# Swapping side chains in a nanobody against a restriction endonuclease

The target is a restriction endonuclease from Bacteroidia: MGKNQLMGEEDLHYLGIKVVYKDLIDRGYEVLNVRKEMDIDPQILARYNGELLFIVVRTATYPNMGVLTPRVAARVKHHAAKHKAICYFASVGIANADGETDEEMGKPVVNGEYYINYKGLLPFPH

The starting nanobody, numbered sequentially like the target: QVQLQESGGGLVQPGGSLRLSCAASGFTISNYVMSWVRQAPGEGREWVSDIIVAVGVTFYADSVKGRFTIARDNVKNTLYLLMDSLKSDDTAVYYCARQDLSGTALINSAYDHWGQGTQVTVSS

The predicted pose of the binder on its target:
Amino acid sequence: MGKNQLMGEEDLHYLGIKVVYKDLIDRGYEVLNVRKEMDIDPQILARYNGELLFIVVRTATYPNMGVLTPRVAARVKHHAAKHKAICYFASVGIANADGETDEEMGKPVVNGEYYINYKGLLPFPH
Amino acid sequence: QVQLQESGGGLVQPGGSLRLSCAASGFTISNYVMSWVRQAPGEGREWVSDIIVAVGVTFYADSVKGRFTIARDNVKNTLYLLMDSLKSDDTAVYYCARQDLSGTALINSAYDHWGQGTQVTVSS
């Protein structure tokens, strides 16, 4: 009998990227590139209405949401300026849909069912 | 009408290879994340591989990395799973599935459409 393992940081990162990708496609964005590596930003390069977009994706487990740190924001803004790109942040939260307590909901498993909390792109902070 | 139709399964010896196909109709696969998921007898469903079709970015379960390759043909609107170095514990029904990960609210399931599955049996 196989066992379901807890989603690690890489599993969460991949799921968050796929969630944001699908939302972008549904809203009519052109996705030009995706980077799945944990230490590379931005995760998604897209185009919308002639504008080039750098999209940073961060994912956390319930009850938390992904967080954009000032260091990452500054680095990506600097990189985006060289390409005249606009920066956006996508914050994703993942819960274990089979969890019956807050603690269990915060422990999603690989091959499990999920609740996904994502509310669209946010502008980078000043 | 969204349909997914798998083919290419069969009986193969350990160490052998198979290519599964998933013909899609009623939608364009390039707008989606597409998946292979398998279910062995007496087991729950096990995710195998994803592809972000438009950009060709792929993801694999640890159990199949280095042996399986997900691919697509956008012109034929078809998804593939190339399986090499097959082992007895790869025996399962293999499903093609379309993900719906729209994130405006909490969502109960990652997949909104499934094929009927194709049987892969690895036996000496």

Every structure and outcome here comes from a computer prediction, and none from an assay.

## 1. Ser30Asp/Val57Trp

The nanobody's Ser30, in CDR1, grazes target Tyr21, while Val57 in CDR2 brushes target Val34 and Lys36. With Ser30Asp/Val57Trp, the candidate is predicted to bind far more loosely than the start. No reliable pose emerges, so contacts cannot explain the loss.

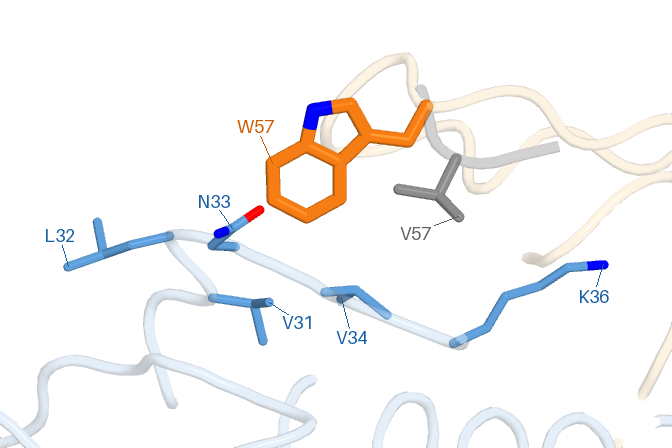
Val57Trp, with the old side chain gray, the new one orange, and target residues including Val34 and Lys36 blue. Dashes in these pictures mark polar contacts in a single prediction; a bond that most other predictions lack is treated as absent in the text.

## 2. Asp100Asn

Asp100 in CDR3 sits near another negative charge, target Asp26. The predicted effect of Asp100Asn is highly favorable, making this the best design so far. Asn100 only skims target Lys22, so the gain probably comes from removing charge repulsion while keeping a similar shape.

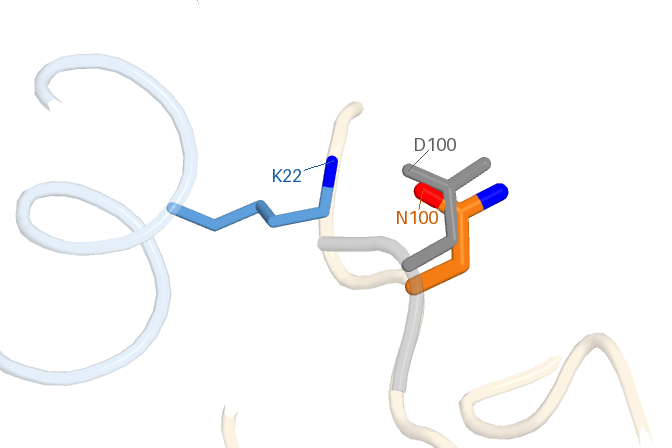
Asp100Asn beside target Lys22.

## 3. Tyr32Ile/Ala105Trp

Tyr32 in CDR1 rests against target Lys22, and Ala105 in CDR3 has no consistent partner. The model says swapping both greatly weakens the interface. Trp105 reaches target Asn117, but Ile32 merely grazes target Tyr21, and the binder's Leu101 leaves target Ile116. The added contact may not repay the lost packing.

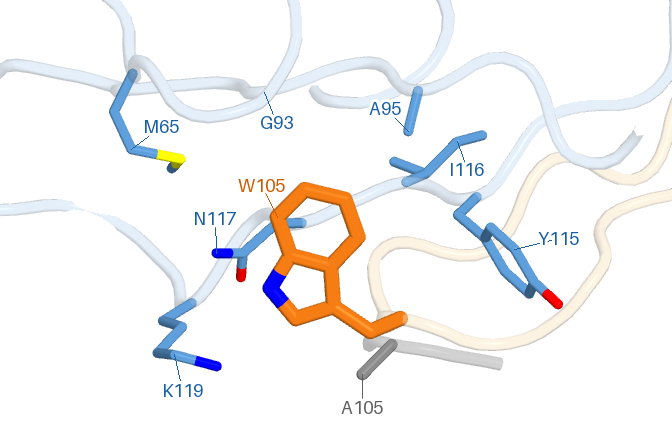
Ala105Trp near target Tyr115, Ile116 and Asn117.

## 4. Asp50Met/Leu106Tyr

Asp50 in CDR2 forms a salt bridge with target Lys18, while Leu106 in CDR3 lightly contacts target Tyr114 and Tyr115. For this pair of swaps, the model reports severely impaired binding and no dependable pose. Neutral methionine cannot keep the salt bridge, a plausible cause, though the larger tyrosine could contribute.

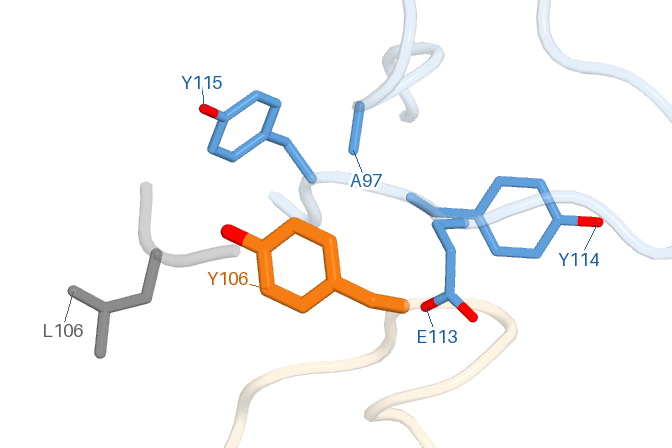
Leu106Tyr, overlaid on the earlier design's pose, near target Tyr114 and Tyr115.

## 5. Ser30Arg/Ala54Asn/Ile107Arg

Ser30 and CDR2's Ala54 both brush target Tyr21, and Ile107 in CDR3 leans on target Tyr115. With all three swapped, predicted affinity climbs, and this becomes the best design so far.

Arg107 forms salt bridges with target Asp98 and Glu113 and a hydrogen bond to the backbone of target Ala97. Asn54 bonds to the backbone of target Val31, while Arg30 stays peripheral. The binder's Asn100 also gains a hydrogen bond to target Lys22. Matching an acidic patch with a positive charge probably helps, but no swap is tested alone.

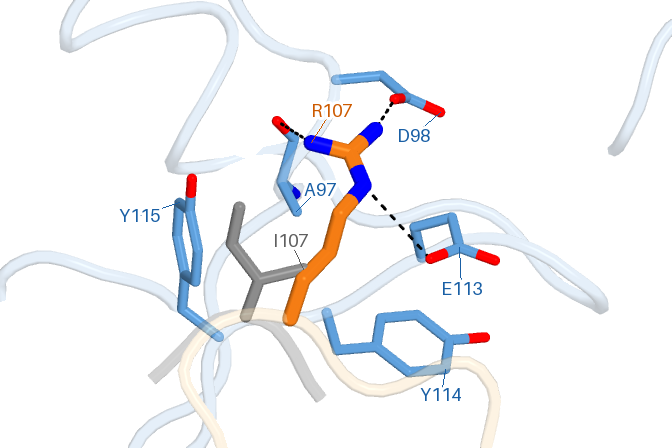
Ile107Arg with target Ala97, Asp98 and Glu113.

## 6. Val33Tyr/Leu106Gly/Ser109Phe

Val33 in CDR1 nestles against target Lys18 and Tyr21. In CDR3, Leu106 skims target Tyr114 and Tyr115, and Ser109 hydrogen-bonds to target Glu113. The triple swap is predicted to be a much looser binder than the best design so far. It yields no trustworthy pose, so crowding at position 33 or a floppier CDR3 are only guesses.

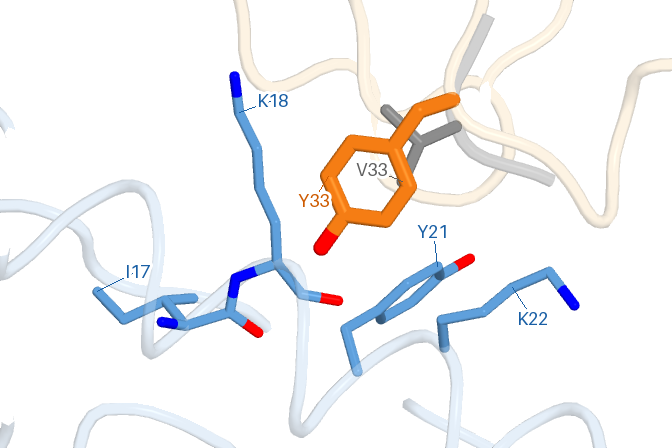
Val33Tyr near target Lys18, Tyr21 and Lys22.

## 7. Val57Phe/Arg107His

Val57 now lies against target Val34 and Lys36, and Arg107 pairs with target Asp98 and Glu113. The computed effect of replacing both is strongly unfavorable. Phe57 contacts target Asn33 and Val34, while His107 meets target Tyr115 and hydrogen-bonds to Glu113. The salt bridges are gone, probably because histidine is shorter and mostly uncharged.

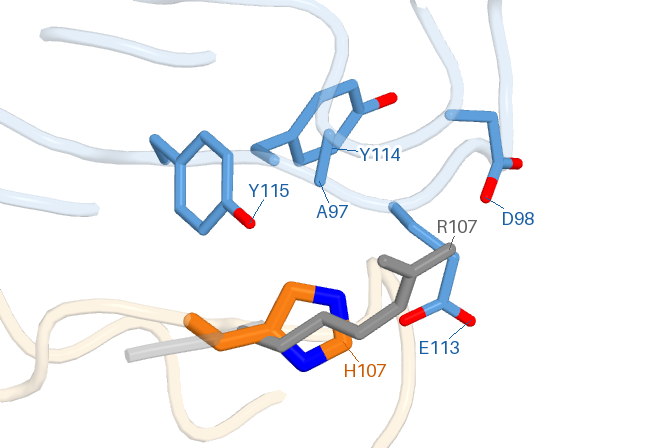
Arg107His with target Asp98, Glu113 and Tyr115.

## 8. Asn54Ala/Asn108Lys

Asn54 hydrogen-bonds to the backbone of target Val31. Asn108 in CDR3 pairs backbone to backbone with target Tyr114 and touches Ile116. The model says these swaps weaken the interface. Lys108 keeps both contacts, whereas Ala54 loses its bond, as does the binder's Asn100 with target Lys22. The missing hydrogen bonds may explain the decline.

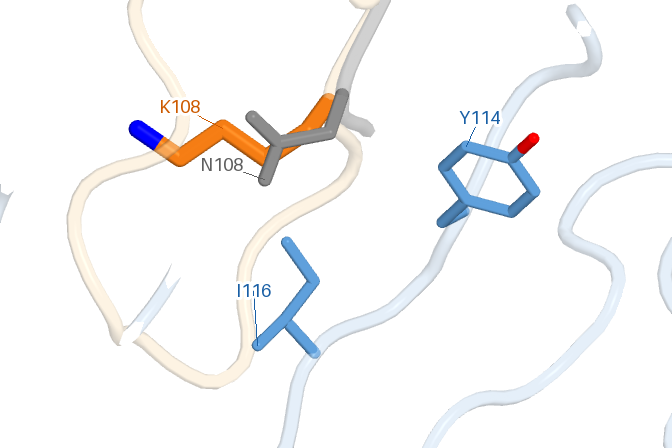
Asn108Lys beside target Tyr114 and Ile116.

## 9. Val57Pro/Ser102Tyr/Arg107Tyr

Val57 contacts target Val34 and Lys36, Ser102 in CDR3 grazes target Ile116, and Arg107 holds the target's acidic patch. The prediction for this candidate is sharply impaired binding, without a credible pose. Losing arginine's charge could matter, as could proline's backbone constraint, but neither can be singled out.

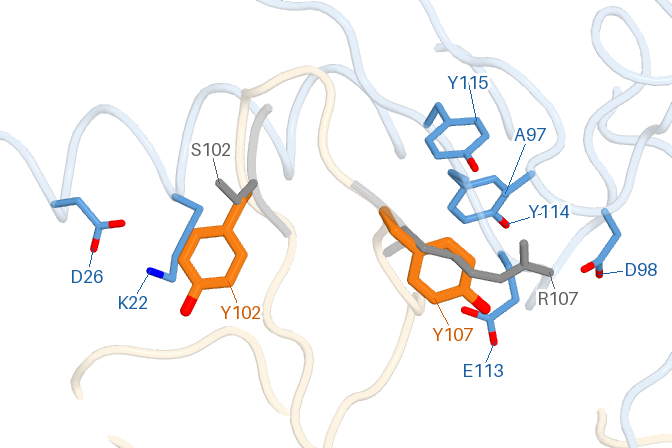
Arg107Tyr and Ser102Tyr with target Lys22, Asp26, Asp98 and Glu113.

## 10. Asn100Lys/Arg107Leu

Asn100 hydrogen-bonds to target Lys22, and Arg107 bridges target Asp98 and Glu113. When both are swapped, predicted affinity falls steeply. Leu107 settles on target Tyr115 with no salt bridges, and Lys100 only brushes the like-charged target Lys22. Both changes plausibly worsen the charge match, despite a new salt bridge from framework Glu43 to target Lys3.

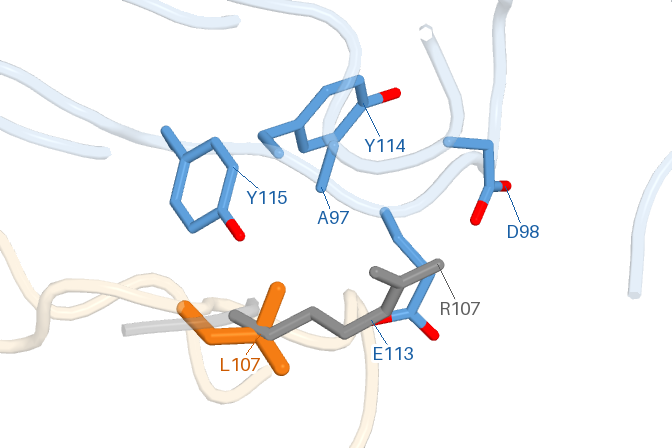
Arg107Leu near target Asp98, Glu113 and Tyr115.

## 11. Phe59Ile/Arg107Met/Asn108Phe

Phe59 in CDR2 lies against target Tyr14, Lys18 and Lys36. Arg107 engages the acidic patch, and Asn108 contacts target Tyr114 and Ile116. This candidate is expected to bind more loosely than the best design so far. Phe108 preserves its position's contacts, but Ile59 no longer reaches target Lys18, and Met107 offers only packing against target Ala97 and Tyr115. The lost ring and lost charge are both suspects.

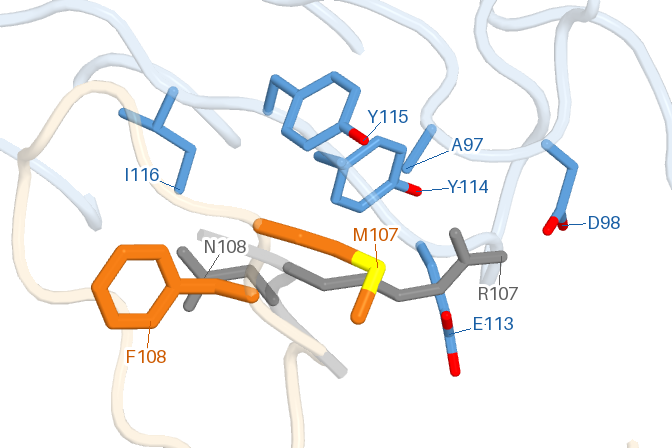
Arg107Met and Asn108Phe with target Ala97, Tyr114, Tyr115 and Ile116.

## 12. Tyr32His/Val55Tyr/Leu106Thr

Tyr32 skims target Tyr21, Val55 in CDR2 sits on target Asn33 and Val34, and Leu106 brushes target Tyr114 and Tyr115. The modelled effect of the swaps is very unfavorable. Tyr55 shifts to target Tyr21, Val31 and Leu32, bonding to the Val31 backbone, while His32 disengages and Thr106 stays marginal. The binder's Asn54 and Asn100 lose their hydrogen bonds, suggesting that the new contacts displace useful ones.

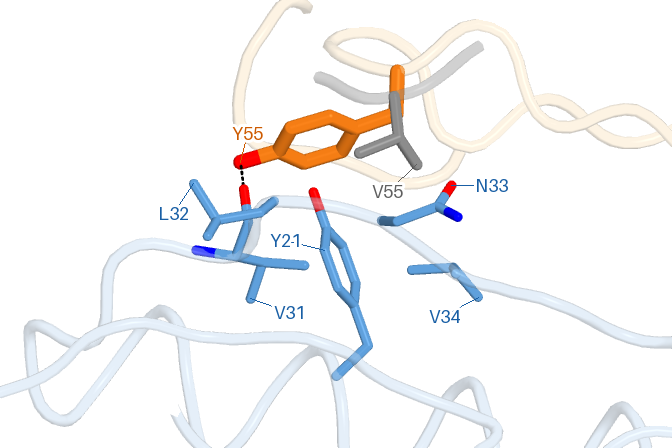
Val55Tyr with target Tyr21, Val31 and Leu32.

## 13. Tyr32Val/Gln99Leu/Leu101Ile

Tyr32 lightly meets target Tyr21. In CDR3, Gln99 grazes target Lys18 and Lys22, and Leu101 tucks against target Leu15, Val19 and Ile116. According to the model, the three swaps weaken the interface. Leu99 presses on target Lys18, but Val32 has no lasting contact and Ile101 misses target Leu15. Leucine's shape may suit this hydrophobic patch better, though that swap is not isolated.

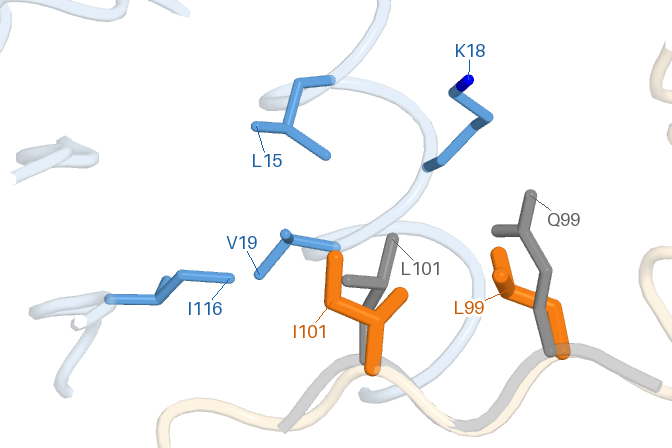
Leu101Ile and Gln99Leu with target Leu15, Lys18, Val19 and Ile116.

## 14. Ser109Lys

Ser109 makes a hydrogen bond to target Glu113. For Ser109Lys, the model reports essentially unaltered binding, and the swap is not kept. Lys109 finds no stable partner, and the binder's Arg107 loses its salt bridge to target Asp98. Apparently neither that bridge nor the serine's bond is essential.

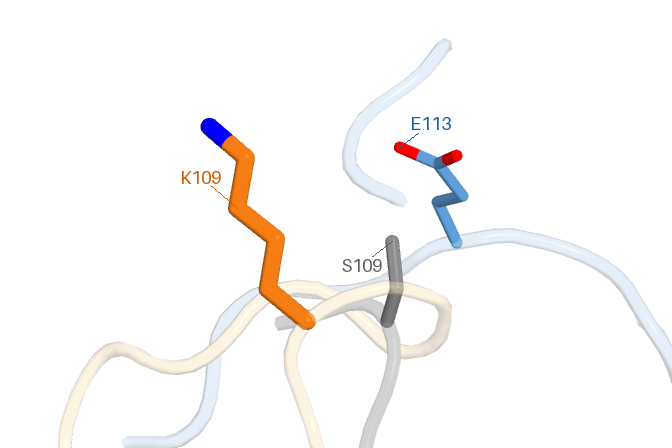
Ser109Lys near target Glu113.

## 15. Asn108Ser

Asn108 shares a backbone hydrogen bond with target Tyr114 and rests on Ile116. With serine here, predicted affinity is roughly preserved, and the best design so far stands. Ser108 gives up the packing but keeps the backbone bond, which needs no particular side chain and may explain the tolerance. The binder's Asn54 also loses its bond to target Val31, so that bond seems dispensable here.

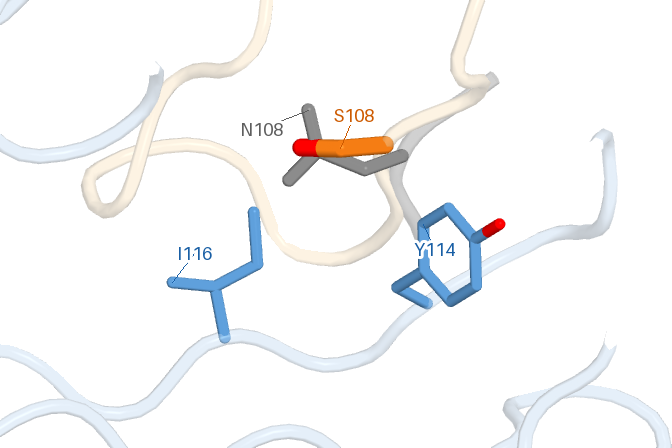
Asn108Ser beside target Tyr114 and Ile116.

## 16. Gly103Ser/Ala110Pro

In CDR3, Gly103 just reaches target Ile116 and Tyr118, and Ala110 has no regular partner. The double swap is predicted to bind more tightly than the best design so far and takes its place. Ser103 sits against target Tyr118, Pro110 meets target Asn111 and Gly112, and the binder's Asn31 gains contact with target Ile25. Added packing and a stiffer loop are plausible reasons, and either swap could contribute.

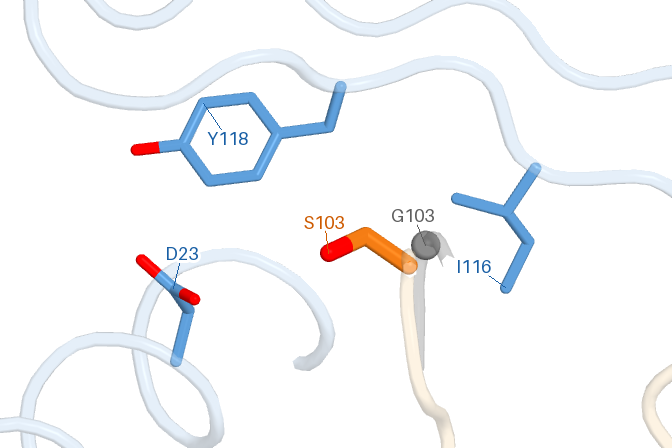
Gly103Ser with target Asp23, Ile116 and Tyr118.

## 17. Val57Phe/Phe59Trp/Ser103Ala

Val57 contacts target Val34 and Lys36, Phe59 contacts target Tyr14 and Lys36, and Ser103 leans on target Tyr118. The computed effect of changing all three is strongly unfavorable. Each new residue keeps those partners, but the binder's Asn54, Val55 and Thr58 lose contacts with target Val31, Val34 and Lys36, respectively. The bulkier side chains may push CDR2 out of position.

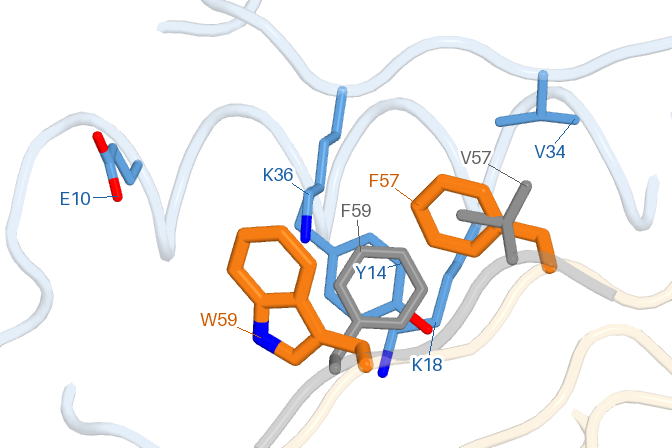
Phe59Trp and Val57Phe with target Tyr14, Val34 and Lys36.

## 18. Val33Asp

Val33 fits against target Lys18 and Tyr21. The model predicts greatly impaired binding for Val33Asp. Asp33 only grazes target Tyr21 and forms no salt bridge with Lys18, while nearby CDR1 and CDR2 contacts disappear. The site probably needs nonpolar packing: lysine has a long hydrocarbon stem, and its presence does not always call for an acid.

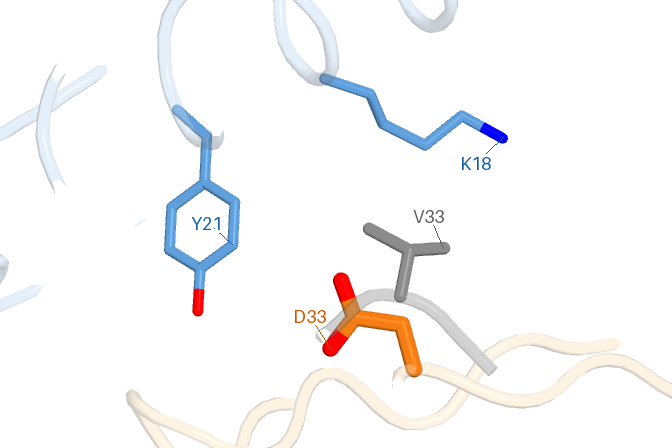
Val33Asp beside target Lys18 and Tyr21.

## The best design overall

Candidate 16 ranks highest, carrying Ser30Arg/Ala54Asn/Asp100Asn/Gly103Ser/Ile107Arg/Ala110Pro. It is predicted to bind far better than the start, with a confidently modelled interface.

Its sequence is: QVQLQESGGGLVQPGGSLRLSCAASGFTIRNYVMSWVRQAPGEGREWVSDIIVNVGVTFYADSVKGRFTIARDNVKNTLYLLMDSLKSDDTAVYYCARQNLSSTALRNSPYDHWGQGTQVTVSS

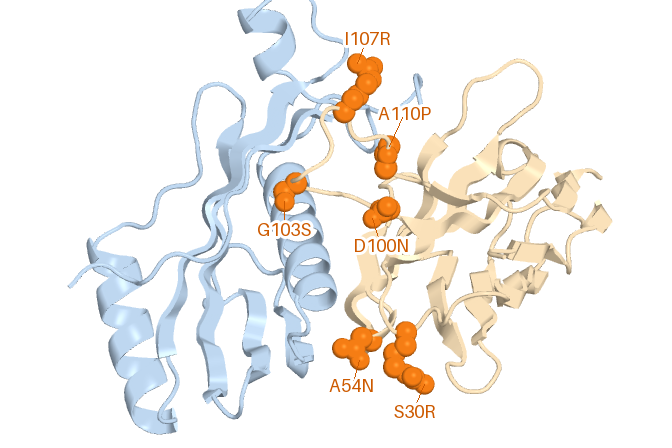
The final complex, with the target pale blue, the binder pale orange, and side chains that differ from the start as orange spheres.

## What this target wants from a binder

The clearest lessons come from single swaps. The predictions strongly favor neutral asparagine over aspartate at binder position 100, near target Asp26, and nonpolar valine over aspartate at position 33, against target Lys18 and Tyr21.

Combined swaps suggest a preference for matched charges, with Arg107 facing target Asp98 and Glu113 and Asp50 facing target Lys18. Every candidate that replaces either ranks lower, though each carries other changes. On similar evidence, the predictions favor Leu101 on the target's Leu15, Val19 and Ile116 patch, and compact Ser103 and Pro110 against the target's loops.

In CDR2, the favored arrangement is polar Asn54, small hydrophobic Val55 and Val57, and aromatic Phe59, together spanning target Val31 to Lys36 and Tyr14. Binder positions 108 and 109 look more forgiving, tolerating serine and lysine respectively.

The predictions argue against acids at binder positions 33 and 100, removing the charges at 50 and 107, and large rings at 55 and 57, where extra bulk seems to cost neighboring residues their contacts.